A binder for this site on a PadR family transcriptional regulator from Clostridia has to cover a nonpolar patch while accommodating the acidic, basic and amide side chains around it. The structures here are computed, not measured, so every effect on binding is a prediction.

Target sequence: MDHGSGHRHGDCKCAGAPMERFVQPCLLLLLHRQSTHGYDLIHSLEEFGFTDNEADPGTVYRNLRRMEEEGLVSSRWETGGGGPAKRLYRLTPEGEELLHAWAESVEHNKQRLENFLSRYRREFNTGG

Starting minibinder: MSYREAEIEEVVEAMEARLRRSKRFGKRTRRLLILMIRVFARGHGMSDDEIEAVIDRHLARAEEIVARLRRQ

The predicted pose of the binder on its target:
Amino acid sequence: MDHGSGHRHGDCKCAGAPMERFVQPCLLLLLHRQSTHGYDLIHSLEEFGFTDNEADPGTVYRNLRRMEEEGLVSSRWETGGGGPAKRLYRLTPEGEELLHAWAESVEHNKQRLENFLSRYRREFNTGG
Amino acid sequence: MSYREAEIEEVVEAMEARLRRSKRFGKRTRRLLILMIRVFARGHGMSDDEIEAVIDRHLARAEEIVARLRRQ
């Protein structure tokens, strides 16, 4: 029990989990500067404000696998860390191109949200 | 399914704005559009048939946008 009057999980947002669609661009951005393991990527997504449910390991690894299949990221096995082998991911040049396209998409959506809020404030900003 | 397609629509809207600014739909932009749709849709479990249909619609839409702008 955690939200208001009797509906459970984000029922008000059940039409979609808005942040989940940003998992891909955030992964590309995190890989732009350096190669990173999948575990570290999941942890770093918290810095963008994702909850555990929005960026669960299954979702993150599925997206990484698909991006690798399309040549947007690449990976190699890394051993010698005192545990199981881990995959190290990196951004490819084509992945960087997609990152820039995603950034433009995010900017566009941000502008739409700002347009709504601007109009909302005018409607309910009563000078009084 | 409509939820996921609505997300795809939001993703591609910026690409359409980009087309309106450049008035071009070249091979690179076409590839990026296809990749954005395919990677997103497969990451969210859409079937291959659904993905191809969505790609075809958005490619046709992008071609139409540029064709109309070039006639102006």

On the binder's second helix, Leu32, Met36 and Phe40 cover the patch formed by target Leu98, Ala101 and Trp102. Its first helix runs past target Ser105 and His108, and both helices form salt bridges. Each variant is built from, and compared with, the best design so far, called the template.

Y3S/A14I/R28N comes out behind in the prediction, with no reliable binding geometry. In the template, binder Tyr3 has no steady contact, Ala14 rests against target Ser105 and His108, and binder Arg28 pairs with target Glu97. Isoleucine may crowd the first helix, and asparagine cannot form a salt bridge, but these effects are not separated.

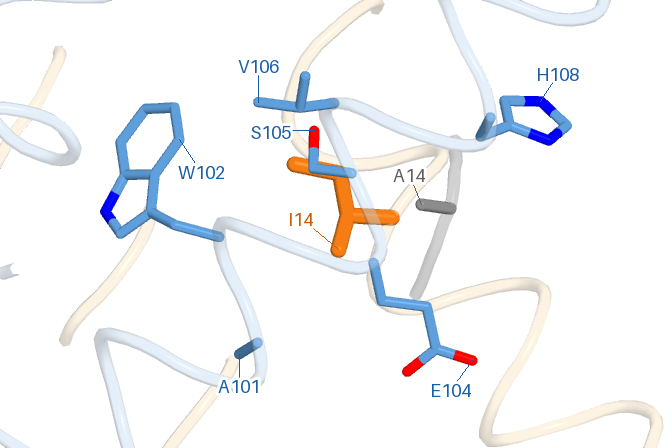
A14I is overlaid on the template's pose near target Ser105 and His108, with the old side chain gray, the new one orange and target residues blue. The close-ups each come from a single predicted structure, whose polar contacts are dashed; the text counts only contacts that most of the models share.

With V39T/G43S, predicted affinity rises, and this variant becomes the template. On the second helix, Val39 offers target Gln24 a backbone hydrogen bond, whereas Thr39 both hydrogen-bonds and packs with it. Binder Gly43 grazes target Asn63 and Arg66, and Ser43 has no steady partner. Threonine's hydroxyl plausibly suits the neighboring amide, although the gain belongs to the pair.

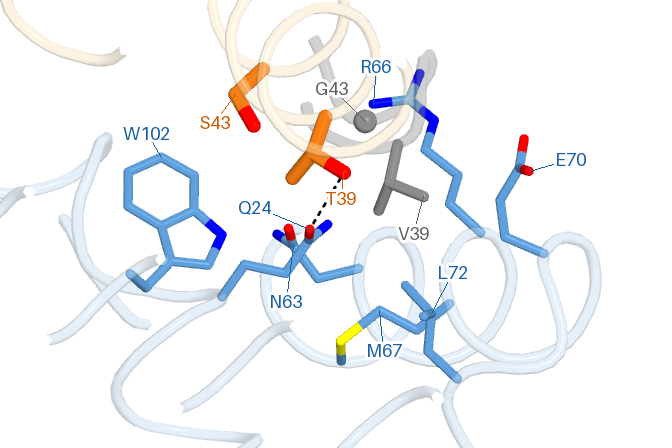
V39T/G43S is shown with target Gln24, Asn63, Arg66 and Trp102.

F40M comes out far ahead in the prediction and is carried forward. Both binder side chains lie against target Arg21 and Trp102, so the contacts alone do not explain the gain. Flexible methionine may fit between them more comfortably than a rigid ring.

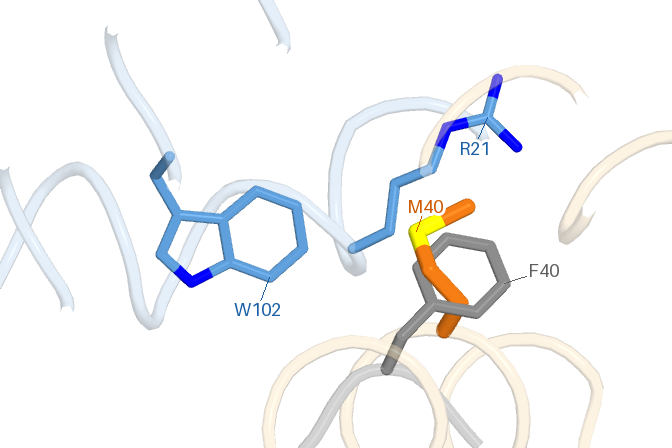
F40M is shown beside target Arg21 and Trp102.

E10H/E13H/R42P is predicted to be severely damaging, and no dependable complex emerges. In the template, Glu10 makes a backbone hydrogen bond with target Asn109, Glu13 pairs with target Arg112, and Arg42 lies against the similarly charged target Arg66. Histidine probably forfeits the salt bridge, while proline may distort the second helix.

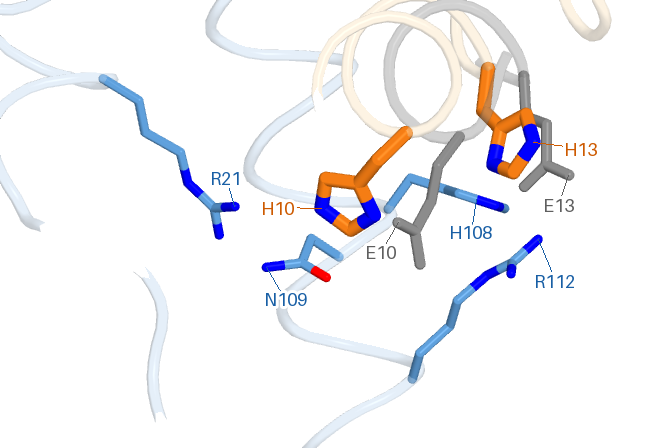
E10H/E13H is shown with target Arg21, His108, Asn109 and Arg112.

E64A leaves predicted affinity about the same, and the template stays. Neither side chain makes steady target contact from this position on the binder's third helix, which probably explains the indifference.

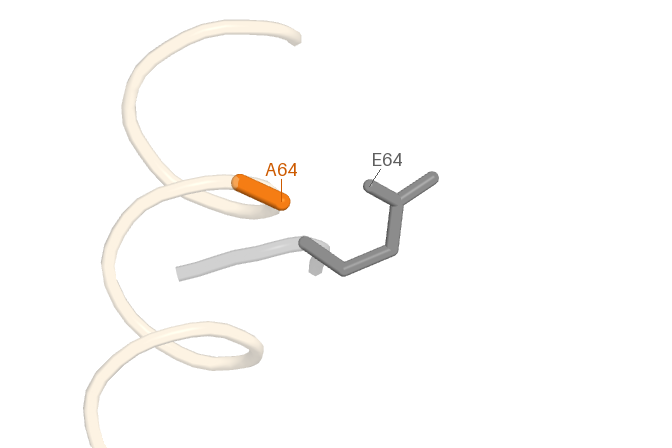
E64A is shown with no target residue near enough to draw.

R28H is less likely to bind, by the model. Histidine still touches target Glu97 but loses the salt bridge, and binder Leu32 also loses contact with that glutamate. A short, mostly neutral ring seems a poor substitute for arginine's long, charged side chain.

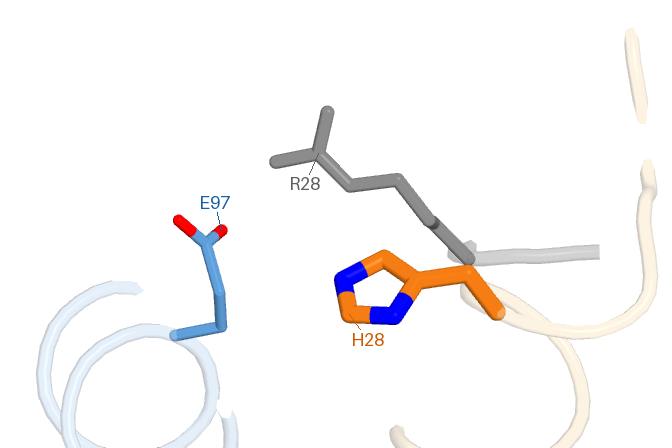
R28H is shown next to target Glu97.

For R18F/T39I, predicted affinity falls sharply, and the binder cannot be placed reliably. The template's Arg18 only brushes target Glu104, while its Thr39 hydrogen-bonds to target Gln24 and touches Trp102. Isoleucine adds bulk and removes a hydroxyl there, and phenylalanine removes a charge near an acid. Either could contribute.

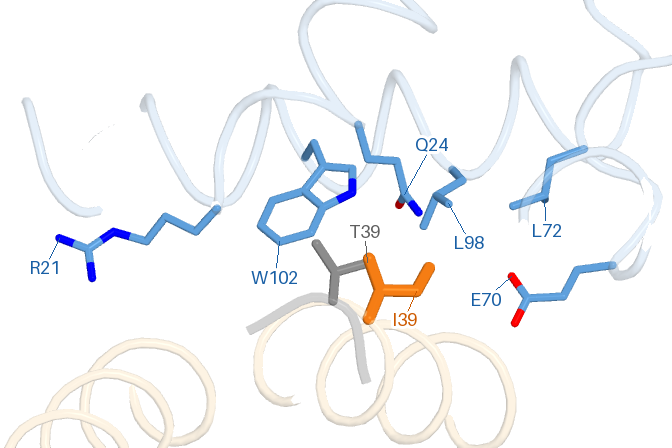
T39I is overlaid on the template's pose among target Gln24, Leu72, Leu98 and Trp102.

T39V/S43G comes out far behind in the prediction, without a convincing bound arrangement. It strips the hydroxyls from binder Thr39, beside target Gln24, and binder Ser43, which now rests on target Arg21. What remains is the starting design plus F40M, suggesting that methionine's benefit depends on one or both of these neighbors.

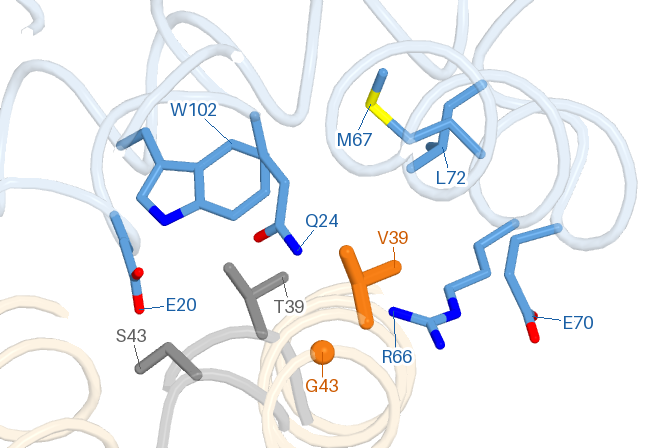
T39V/S43G is shown with target Glu20, Gln24, Arg66 and Trp102.

A14V/R21K/S43A is predicted to be tolerated, with no clear gain, and is not kept. Val14 retains alanine's contacts and adds target Glu104, while the salt bridge from binder Arg21 to that glutamate disappears with lysine. Binder Ala43 touches target Glu20 as well as Arg21 and forms a backbone hydrogen bond with target Gly16. Gains and losses may cancel.

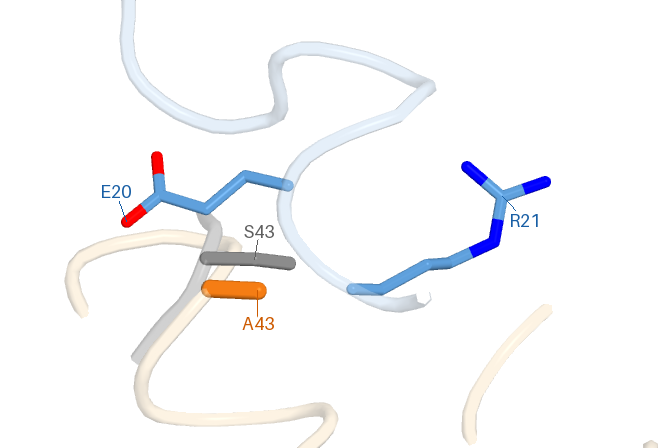
S43A is shown beside target Glu20 and Arg21.

V11I/R42Y/S43K is much less likely to bind, by the model. Binder positions 11, 42 and 43 keep their respective contacts with target Trp102, Arg66 and Arg21. Lys43 also reaches target Glu20, and binder Glu10 gains a salt bridge to target Arg21. These contacts do not account for the loss.

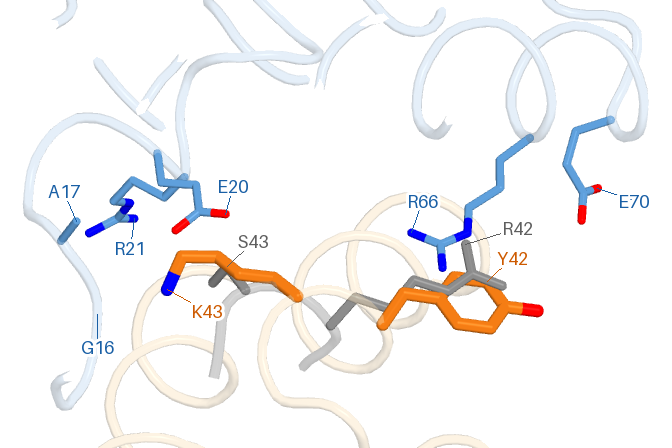
R42Y/S43K is shown with target Glu20, Arg21, Arg66 and Glu70.

Predicted affinity falls steeply with E10L/R18Y, which yields no trustworthy complex. The template's Glu10 and Arg18 sit on the first helix, near target Asn109 and Glu104 respectively. Two uncharged, more hydrophobic side chains may suit this polar edge poorly.

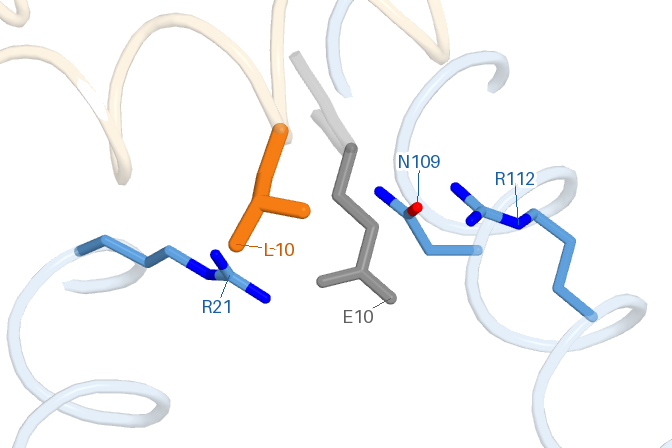
E10L is shown with target Arg21, Asn109 and Arg112.

A14L/R28Y comes out far behind in the prediction, and its placement is uncertain. Leucine may be too large where binder Ala14 meets target Ser105 and His108. Tyrosine cannot replace the charge that binder Arg28 offers target Glu97, a likely cost given the result of R28H.

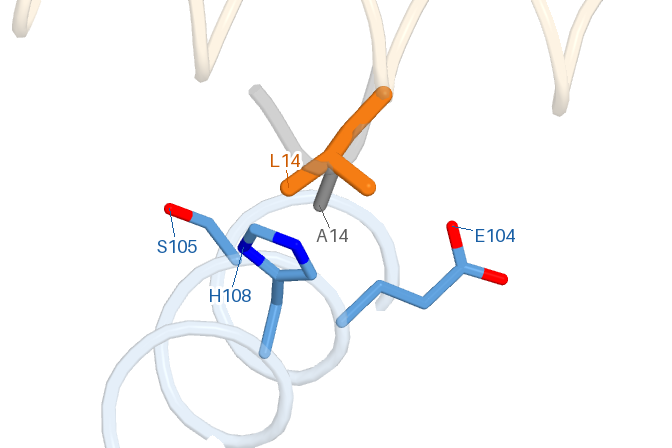
A14L is shown against target Glu104, Ser105 and His108.

E7D/H44N/I65L is predicted to be advantageous, and all three edits enter the template. On the first helix, Asp7 keeps glutamate's salt bridge to target Arg21 and also packs against it. Binder positions 44 and 65 have no steady target contact before or after. The shorter acid may make a snugger pair, but its contribution is not isolated.

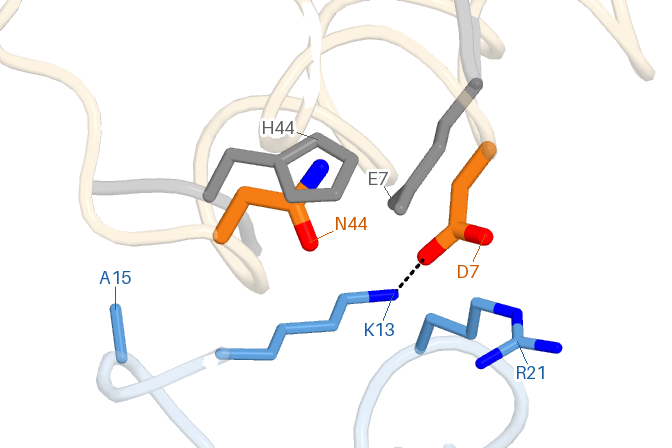
E7D/H44N is shown with target Lys13, Ala15 and Arg21.

With A14R, predicted affinity falls sharply. Arginine keeps alanine's contact with target His108 but loses Ser105, and target Arg112 switches its salt bridge from binder Glu13 to Glu10. This single edit suggests that a long, positive side chain disturbs the close approach of the first helix.

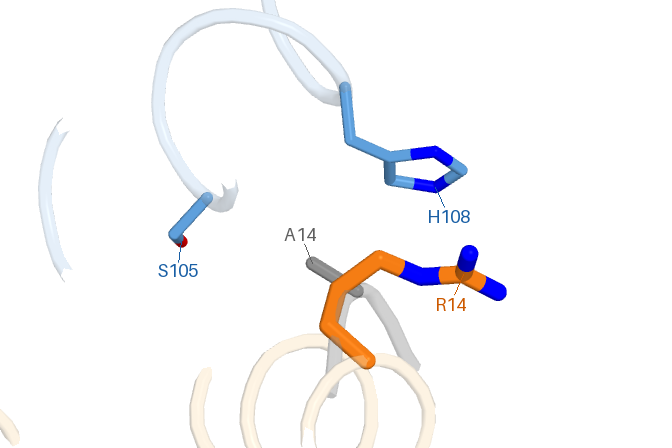
A14R is shown beside target Ser105 and His108.

E10G/N44Q comes out about level in the prediction and is not adopted. Binder Glu10 only skims target Asn109 and Arg112, whereas Gly10 makes a backbone hydrogen bond to Asn109. Binder position 44 still lacks a steady partner, and Arg38 loses its salt bridge to target Glu70. The acid at position 10 appears dispensable in this setting.

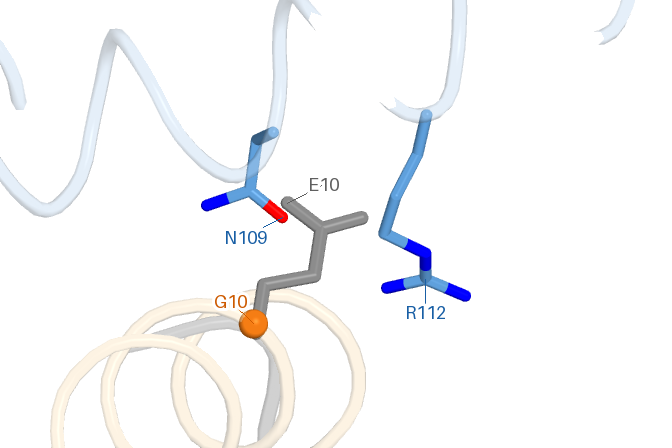
E10G is shown near target Asn109 and Arg112.

R18L/M36Q/R42Y is predicted to be highly damaging, leaving no credible docking arrangement. In the template, Arg18 now pairs with target Glu104, Met36 covers target Leu98, Ala101 and Trp102, and Arg42 adjoins target Arg66. Burying a polar amide on the nonpolar patch is a plausible cost, as is losing the salt bridge, and tyrosine may also contribute.

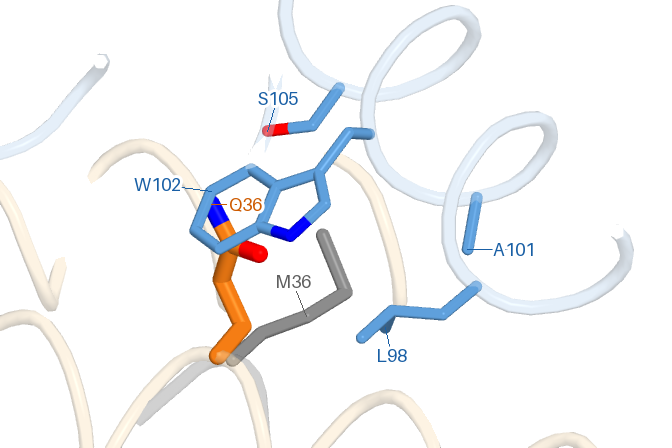
M36Q is overlaid on the template's pose by target Leu98, Ala101, Trp102 and Ser105.

A14G/R31E/S43D is far less likely to bind, by the model. Gly14 scarcely reaches alanine's partners, target Ser105 and His108. Glu31 loses arginine's hydrogen bond and salt bridge to target Glu70, and binder Arg38 loses its bridge there too. Binder position 43 shifts from target Arg21 to Phe22, while binder Val11 gains a backbone hydrogen bond to target Ser105. Charge repulsion and thinner packing probably outweigh that addition.

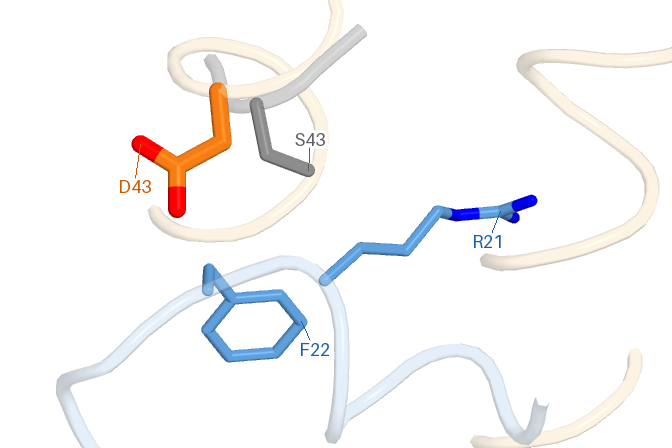
S43D is shown with target Arg21 and Phe22.

The best design carries E7D/V39T/F40M/G43S/H44N/I65L and comes out far ahead of the start in the prediction, with a confidently modeled interface.

Final sequence: MSYREADIEEVVEAMEARLRRSKRFGKRTRRLLILMIRTMARSNGMSDDEIEAVIDRHLARAEELVARLRRQ

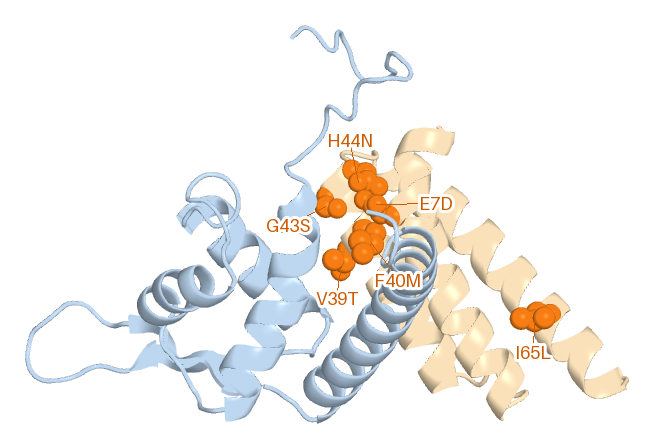
The final complex shows the target in pale blue and the binder in pale orange, with side chains that differ from the start as orange spheres.

The predictions favor a nonpolar center, with binder Val11, Leu32, Leu35, Met36 and Met40 covering the surface around target Leu98, Ala101 and Trp102. Methionine is preferred to phenylalanine at binder position 40 when accompanied by Thr39, which hydrogen-bonds to target Gln24, and a small residue such as Ser43. Binder position 14 also favors a small side chain: alanine fits and valine appears tolerated.

Around this center, the predictions favor complementary charges. Binder Asp7 and Glu13 meet target Arg21 and Arg112, binder Arg18 and Arg28 meet target Glu104 and Glu97, and binder Arg31 and Arg38 share target Glu70. The clearest things to avoid in the binder are arginine at 14, losing the positive charge at 28, and reverting 39 and 43 together beside Met40. Combined edits also caution, less conclusively, against glycine, leucine or isoleucine at 14, hydrophobic residues at 18, an acid at 31, a polar residue at 36, proline or tyrosine at 42, and a charge at 43.